# Designing a minibinder against Regulation of enolase 1

A serine sits in a loop of the bacterial protein Regulation of enolase 1, offering both its hydroxyl and its backbone for hydrogen bonds. Our site surrounds it, with hydrophobic side chains on strands and charged ones in loops.

Here is the target: MTQLVVPGLPDPLDASPGSTWQVDPADGRLRVTAAPLSDIFVDPGAGDGQVNSTTLLNAATLLTDAPEGDFQLSAHVEVEFAATFDAGVLLLWLDERYWAKLCFEYSPAGEAMVVSVVNREVADDANAFVVDRHDFWLRVSRIDNVFAFHASSDGETWVLVRVFGLERPGAALRIGFEAQSPMGDGCAVTFSQTRLRGVRLSDVRDGS

And here is our starting binder, 67 residues long: MKEIKEFLRWYAENILGVKVEVIIFLKQGEEYLLYVHYKKPDDEKPPVFNKWAKDIKEILEKLKEEI

Here is the predicted structure of the unmutated complex.
């Protein structure tokens, strides 16, 4: 079992088997290379309770137990995009059937995008918007039993991406980071200015 | 929506005289969000315009007022 201490987070995080998460001691940046052909995804075309497509649960993850109560997890994410769907991700994880991703991701059109996925049995993907650079800020907030995803160009002013519920009785929420290269040979992902705070978002729409 | 976003970038750069680093233009329900990370010539820290509006006229009024 590999644990890693990440600046701005109070507890060590557990790295997924075979992953190569590291924190650069000189600048505190969290680095990983996504494995080839790796993802966390369930095809929404599977229908009611049937699995008729490949479920991929092999992306590199770095996760810790969520704090009690409300929180915000944020990071600057930089991705060396090489193939469609390469991404750096903030991950909410209850179990393999209930999770959510806030992604900075490469589109089929070769554009960096903010994308969200909420998985309750099957995935519900939503594109948010294109950005004109290969780094961006992502933030996850918990407000009681509701989650909000936001993104930002400067880490200070936030645009709402998605608001959703995610419940799995008996499951403990884990949170953290993920890196994926679903159609490629891997990609380098860097998370920086990582921060986990026990604070409550006061305005979902303007992100304050 | 793409054509309006391109016009708003053009307006900010050519009429208001700023460099646009990032522009996001979304419609949610009956309102629009314009998010512009921009740089004026002497800025040390480029600011972000982030405003909701009911129509494009209101967006342009807010852009002119704040940028």
């Amino acid at each position: 079992m590999t644990q890693l201490v990440v600046p701005g987070l109070p507890d060590p995080l557990d790295a997924s088997p075979g992953s190569t998460w590291q924190v650069d001691p000189a600048d505190g940046r969290l680095r990983v290379t996504a494995a080839p052909l790796s993802d966390i995804f369930v095809d929404p075309g599977a229908g009611d309770g049937q699995v008729n497509s490949t479920t991929l649960l092999n992306a590199a993850t770095l996760l810790t137990d969520a704090p009690e109560g409300d929180f915000q997890l944020s990071a600057h994410v930089e991705v060396e995009f090489a193939a469609t769907f390469d991404a750096g991700v903030l991950l909410l994880w209850l179990d393999e059937r209930y999770w959510a991703k806030l992604c900075f991701e490469y589109s089929p059109a070769g554009e960096a995008m903010v994308v969200s996925v909420v998985n309750r049995e099957v995935a519900d993907d939503a594109n948010a918007f294109v950005v004109d650079r290969h780094d961006f800020w992502l933030r996850v907030s918990r407000i009681d039993n509701v989650f909000a995803f936001h993104a930002s160009s400067d880490g200070e002013t936030w645009v709402l991406v998605r608001v959703f519920g995610l419940e799995r009785p008996g499951a403990a929420l884990r949170i953290g980071f993920e890196a994926q290269s679903p159609m490629g040979d891997g990609c380098a992902v860097t998370f920086s200015q990582t921060r986990l705070r026990g604070v409550r978002l006061s305005d979902v729409r303007d992100g304050s | 929506m793409k054509e309006i976003k391109e016009f708003l970038r053009w307006y900010a750069e050519n009429i208001l005289g700023v460099k646009v680093e990032v522009i996001i233009f979304l419609k949610q329900g009956e309102e629009y969000l314009l998010y512009v990370h921009y740089k004026k010539p002497d800025d040390e820290k480029p600011p972000v315009f982030n405003k909701w509006a009911k129509d494009i006229k209101e967006i342009l009024e807010k852009l002119k007022e704040e940028i």

Every structure and every verdict on binding comes from prediction, with nothing measured.

That serine is the target's Ser153, and the binder's Tyr35 and His37 hydrogen-bond to it. The binder's first strand lies against the target's Phe129 and Phe136, while its Arg9 and Glu31 form salt bridges with the target's Asp132 and Arg205. All mutations are in the binder. Each variant is built from, and compared with, the best design so far, which we call the reference.

1. Glu21→Leu/His37→Gln/Pro47→Lys is predicted to bind about as well as the start, which remains the reference. The binder shifts to another pose, where Gln37 lacks the histidine's contacts with the target's Ser153 and Asp154. None of the new side chains makes a lasting contact, so they don't explain the tie.

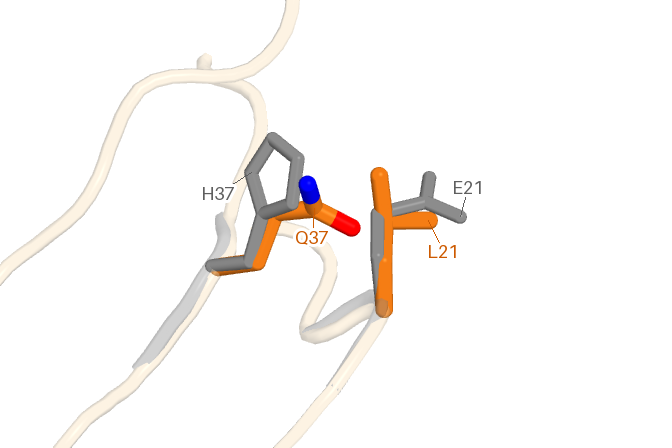
His37→Gln and Glu21→Leu, with the old binder laid onto the new pose, old side chains gray and new ones orange; target residues, otherwise blue, are too distant to draw. Throughout, dashed lines are the polar contacts of just the one model drawn; a bond that most other predictions lack is treated as absent in the text.

2. With Glu31→Arg/Tyr35→Asn, predicted binding is far weaker, and the binder cannot be placed reliably. Both positions lie on its second strand. Arginine would put a positive charge opposite the target's Arg205, and asparagine probably cannot cover the target's Thr157 and Val159 as the ring does. Either could be responsible.

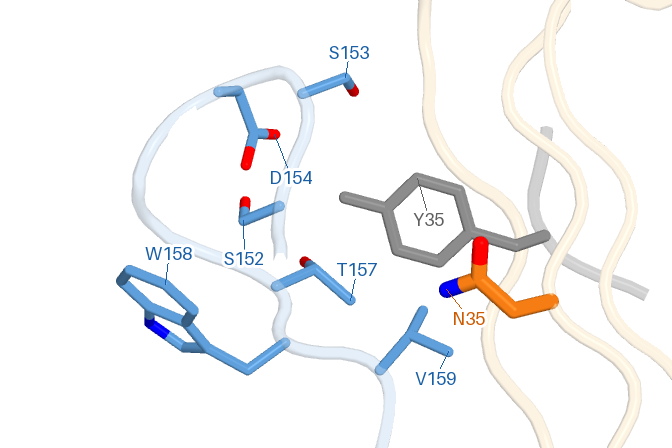
Tyr35→Asn beside the target's Ser152, Ser153, Thr157 and Val159.

3. Leu33→Trp/Tyr35→Phe/Asn50→Lys is far less likely to bind, by the model, and no dependable pose emerges. Phenylalanine keeps the ring but lacks the hydroxyl that bonds to the target's serine loop. That is a plausible cost, though the larger side chains at 33 and 50 might also crowd the target's Val159 and Thr157.

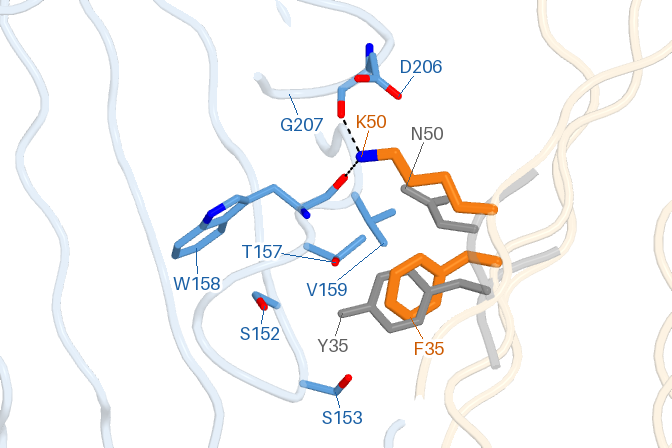
Tyr35→Phe and Asn50→Lys, with target residues including Ser153, Thr157, Trp158 and Asp206.

4. Arg9→Phe/Tyr35→Trp is predicted to destabilize the complex greatly, leaving its geometry uncertain. The binder's first helix gives up the charge that pairs with the target's Asp132. Tryptophan, although aromatic, is bulkier than tyrosine and probably cannot reproduce its hydrogen bonds.

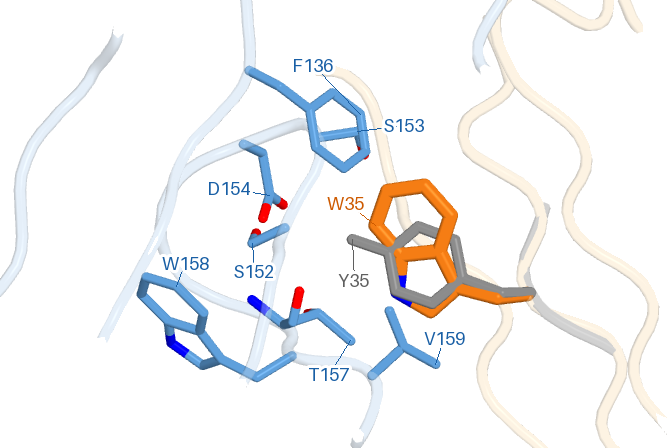
Tyr35→Trp, laid onto the earlier pose, near the target's Phe136, Ser153, Thr157 and Val159.

5. Arg9→Leu/Glu21→Ala is predicted to bind far worse, with no convincing placement even though Tyr35 is intact. In the reference, Glu21 only grazes the target's Asp132, whereas Arg9 forms a salt bridge with it. Losing the arginine is therefore the likelier cause.

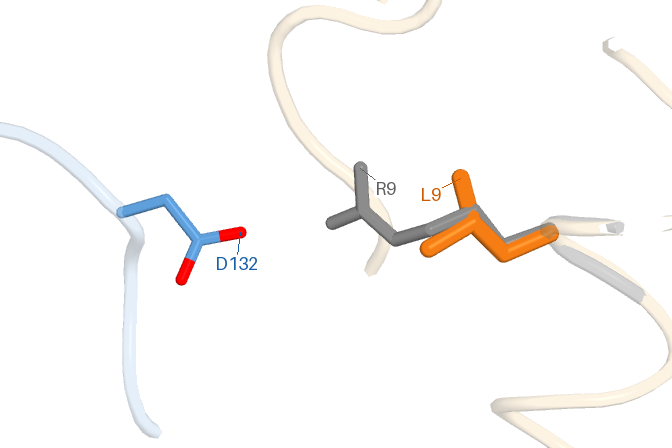
Arg9→Leu, laid onto the earlier pose, beside the target's Asp132.

6. Lys5→Arg/Glu21→Asp is predicted to bind far better, and becomes the reference. Both mutations preserve charge while changing reach. On the first strand, the shorter Asp21 forms a salt bridge with the target's Arg133. On the helix, Arg5 brushes the target's Val130, and elsewhere the binder's Trp52 gains contact with the target's Asp206. The new charge pair seems the best explanation, although the mutations are not tested apart.

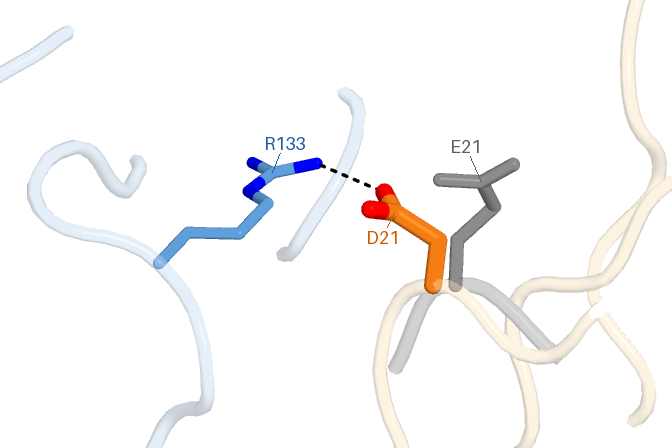
Glu21→Asp beside the target's Arg133.

7. For Glu31→Asp/His37→Gln, predicted binding is weaker. Locally, little looks amiss: Asp31 still pairs with the target's Arg205, and Gln37 hydrogen-bonds to its Ser153 and Arg133. But the binder's Asp21 loses its salt bridge, and Trp52 its added contact. Perhaps the glutamine competes with Asp21 for the same arginine.

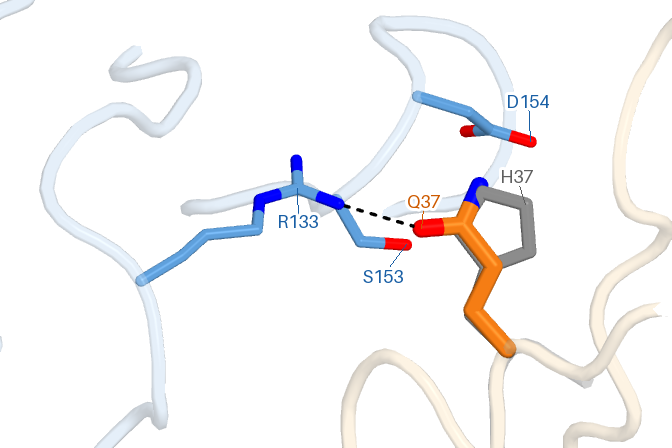
His37→Gln among the target's Arg133, Ser153 and Asp154.

8. Asp21→Glu/Glu31→Arg/Tyr35→Ile makes binding far less likely, by the model, and yields no trustworthy pose. The variant lengthens the acid paired with the target's Arg133, reverses the charge facing its Arg205, and removes the tyrosine's ring and hydroxyl. We cannot separate these possible costs.

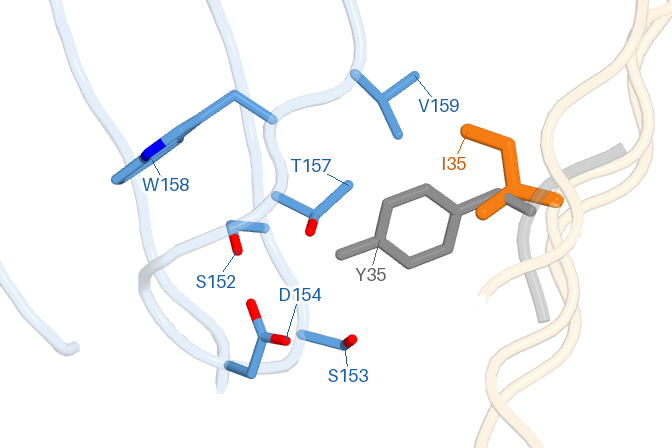
Tyr35→Ile beside the target's Ser153, Thr157, Trp158 and Val159.

9. His37→Glu/Trp52→Asp is predicted to destabilize the complex severely, and the binder finds no clear position. In the reference, Trp52 on the third strand rests against the target's Arg205 and Asp206. Aspartate offers much less surface and may repel Asp206, while Glu37 might fit poorly beside the target's Asp154.

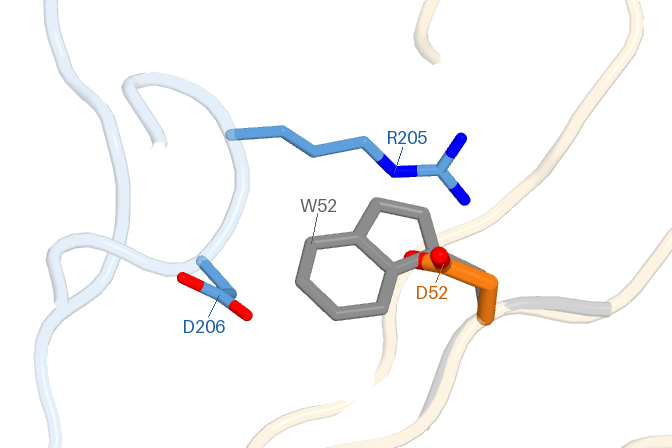
Trp52→Asp, laid onto the earlier pose, with the target's Arg205 and Asp206.

10. Phe25→Ile/His37→Asp is predicted to stabilize the complex, and both mutations join the reference. Asp37 keeps the hydrogen bond to the target's Ser153, while position 25 makes no lasting target contact before or after. The binder's Arg5 now settles against the target's Val130 and pairs with Asp132, as the bridge from binder Lys45 to target Glu156 disappears. The benefit may thus come indirectly, from a small adjustment in fit.

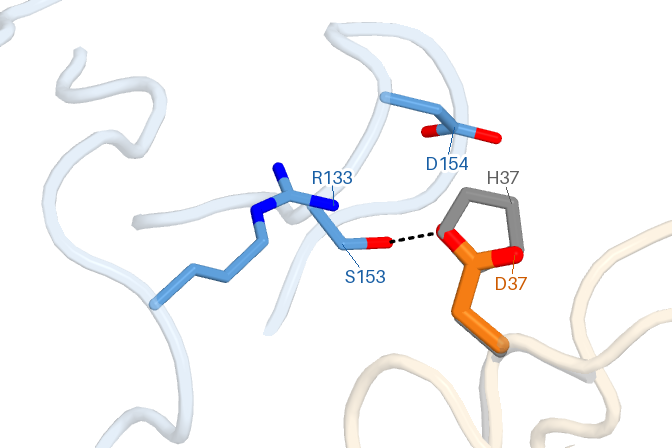
His37→Asp among the target's Arg133, Ser153 and Asp154.

11. With Arg9→Asn/Asp37→Ser, predicted binding is much weaker. Asn9 loses the bridge to the target's Asp132, and Ser37 scarcely reaches its Ser153. Other contacts come and go, including a restored bridge from the binder's Lys45, but apparently cannot make up for what the shorter, neutral side chains give away.

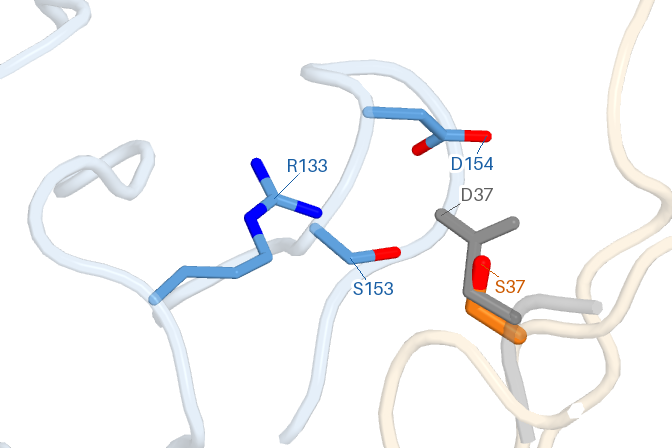
Asp37→Ser among the target's Arg133, Ser153 and Asp154.

12. Arg5→Asp/Leu26→Trp/Glu31→Gln is predicted to bind far worse, with no reliable arrangement. An acid replaces a partner of the target's Asp132, and a neutral amide replaces the partner of its Arg205. Tryptophan may also be too large where leucine meets the target's Phe129.

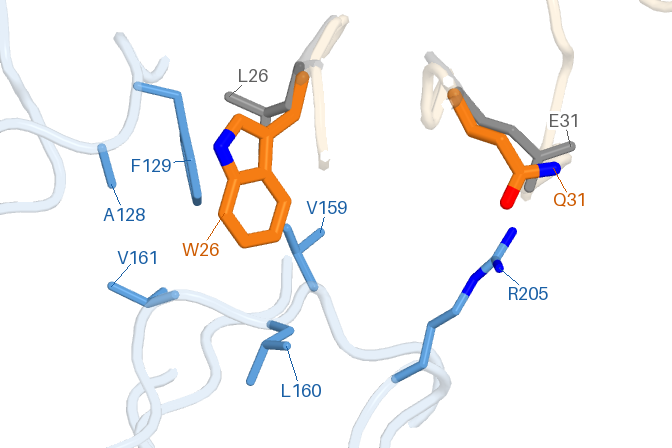
Leu26→Trp and Glu31→Gln, laid onto the earlier pose, near the target's Phe129, Leu160 and Arg205.

13. Arg5→Glu/Leu26→Glu is far less likely to bind, by the model. The binder adopts a different pose, with Glu5 making no stable contact and Glu26 hydrogen-bonding to the target's Gln193. Plausibly, the original pose suffers from one acid facing the target's Asp132 and another against its hydrophobic Phe129.

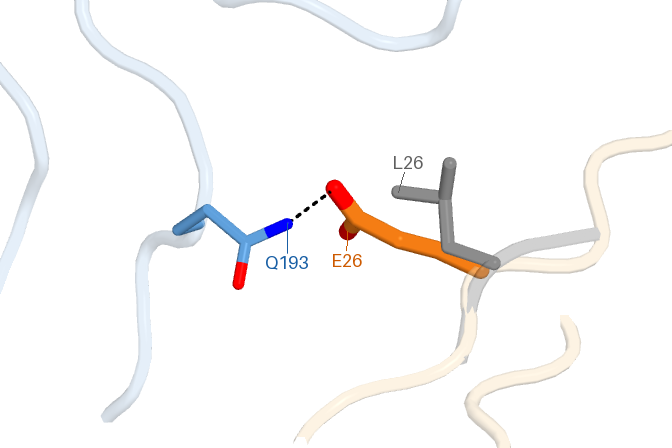
Leu26→Glu and the target's Gln193, with the old binder laid onto the new pose.

14. Ile23→Met/Tyr35→Lys gives far weaker predicted binding and an unresolved pose. In the reference, Ile23 only skims the target's Val130 and Asp132, so suspicion falls on position 35. A flexible, charged lysine seems a poor substitute for a rigid ring that holds a hydroxyl against the target's loop.

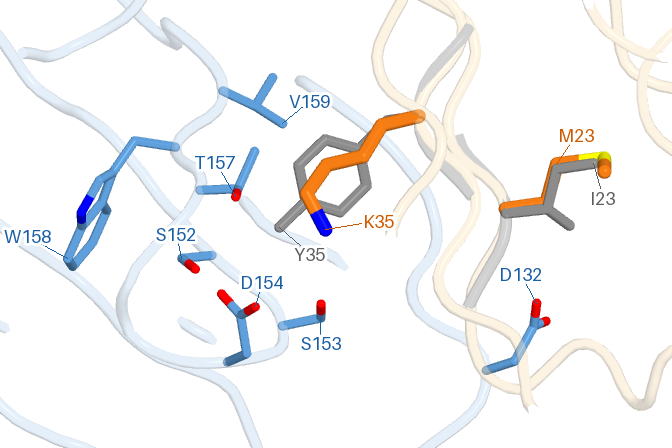
Tyr35→Lys and Ile23→Met, laid onto the earlier pose, with the target's Asp132, Ser153, Thr157 and Val159.

15. Leu26→Gln/Leu33→Asn/Pro47→Lys gives stronger predicted binding and becomes the reference. Gln26 still lies against the target's Phe129 and adds a hydrogen bond to the backbone of its Leu160. Unlike glutamate, glutamine is neutral and can donate such a bond, and it is slimmer than tryptophan, which may explain its fit. Asn33 nearly lets go of the target's Val159, and Lys47 has no regular partner. Meanwhile, the binder's Tyr35 and Asn50 engage the target's Trp158, and its Trp52 trades the target's Asp206 for Leu160. The credit belongs to the set.

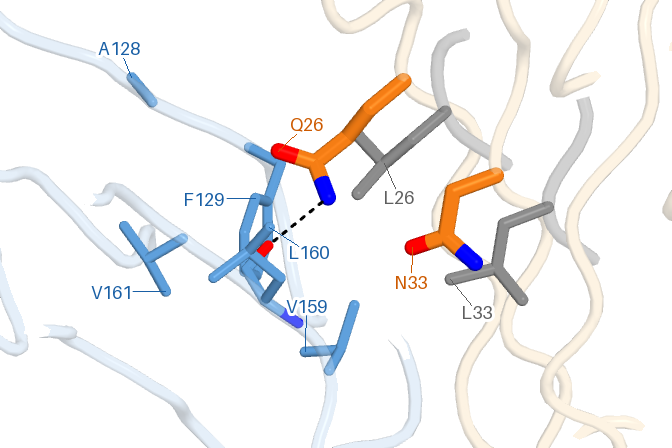
Leu26→Gln and Leu33→Asn beside the target's Phe129, Val159 and Leu160.

This last variant is the best overall, and is predicted to bind far better than the start. It carries Lys5→Arg/Glu21→Asp/Phe25→Ile/Leu26→Gln/Leu33→Asn/His37→Asp/Pro47→Lys.

Here is its sequence: MKEIREFLRWYAENILGVKVDVIIIQKQGEEYNLYVDYKKPDDEKPKVFNKWAKDIKEILEKLKEEI

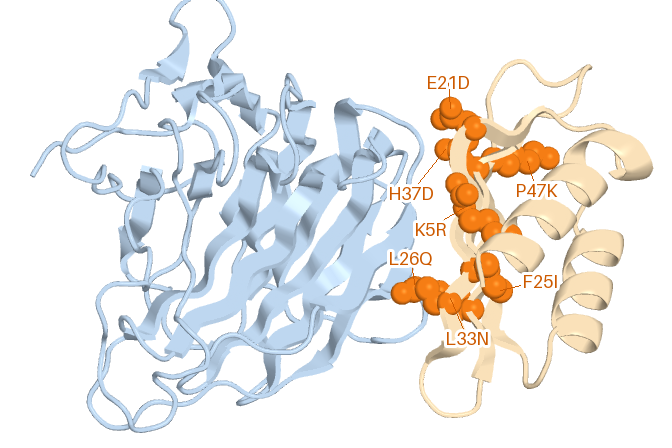
The final complex, with the target pale blue, the binder pale orange and side chains that differ from the start as orange spheres.

So what does this target want? Our answer is an inference, because the mutations always come in groups. At the target's Ser153 loop, the predictions favor tyrosine at binder position 35, supplying both a ring and a hydroxyl; every variant replacing it is predicted to bind far worse. Beside it they favor aspartate at 37, with histidine also workable.

Around that center, they favor complementary charges: binder arginines at 5 and 9 for the target's Asp132, aspartate at 21 for its Arg133, and glutamate at 31 for its Arg205. The favored design also keeps hydrophobic Val22 and Ile24, never varied here, against the target's phenylalanines, and the broad Trp52 against the target's Leu160 and Arg205. A neutral glutamine at 26 both packs and reaches the target's backbone.

The predictions argue against combinations that remove the tyrosine, neutralize or reverse those charges, put an acid or a bulky ring at 26, or swap Trp52 for a small acid.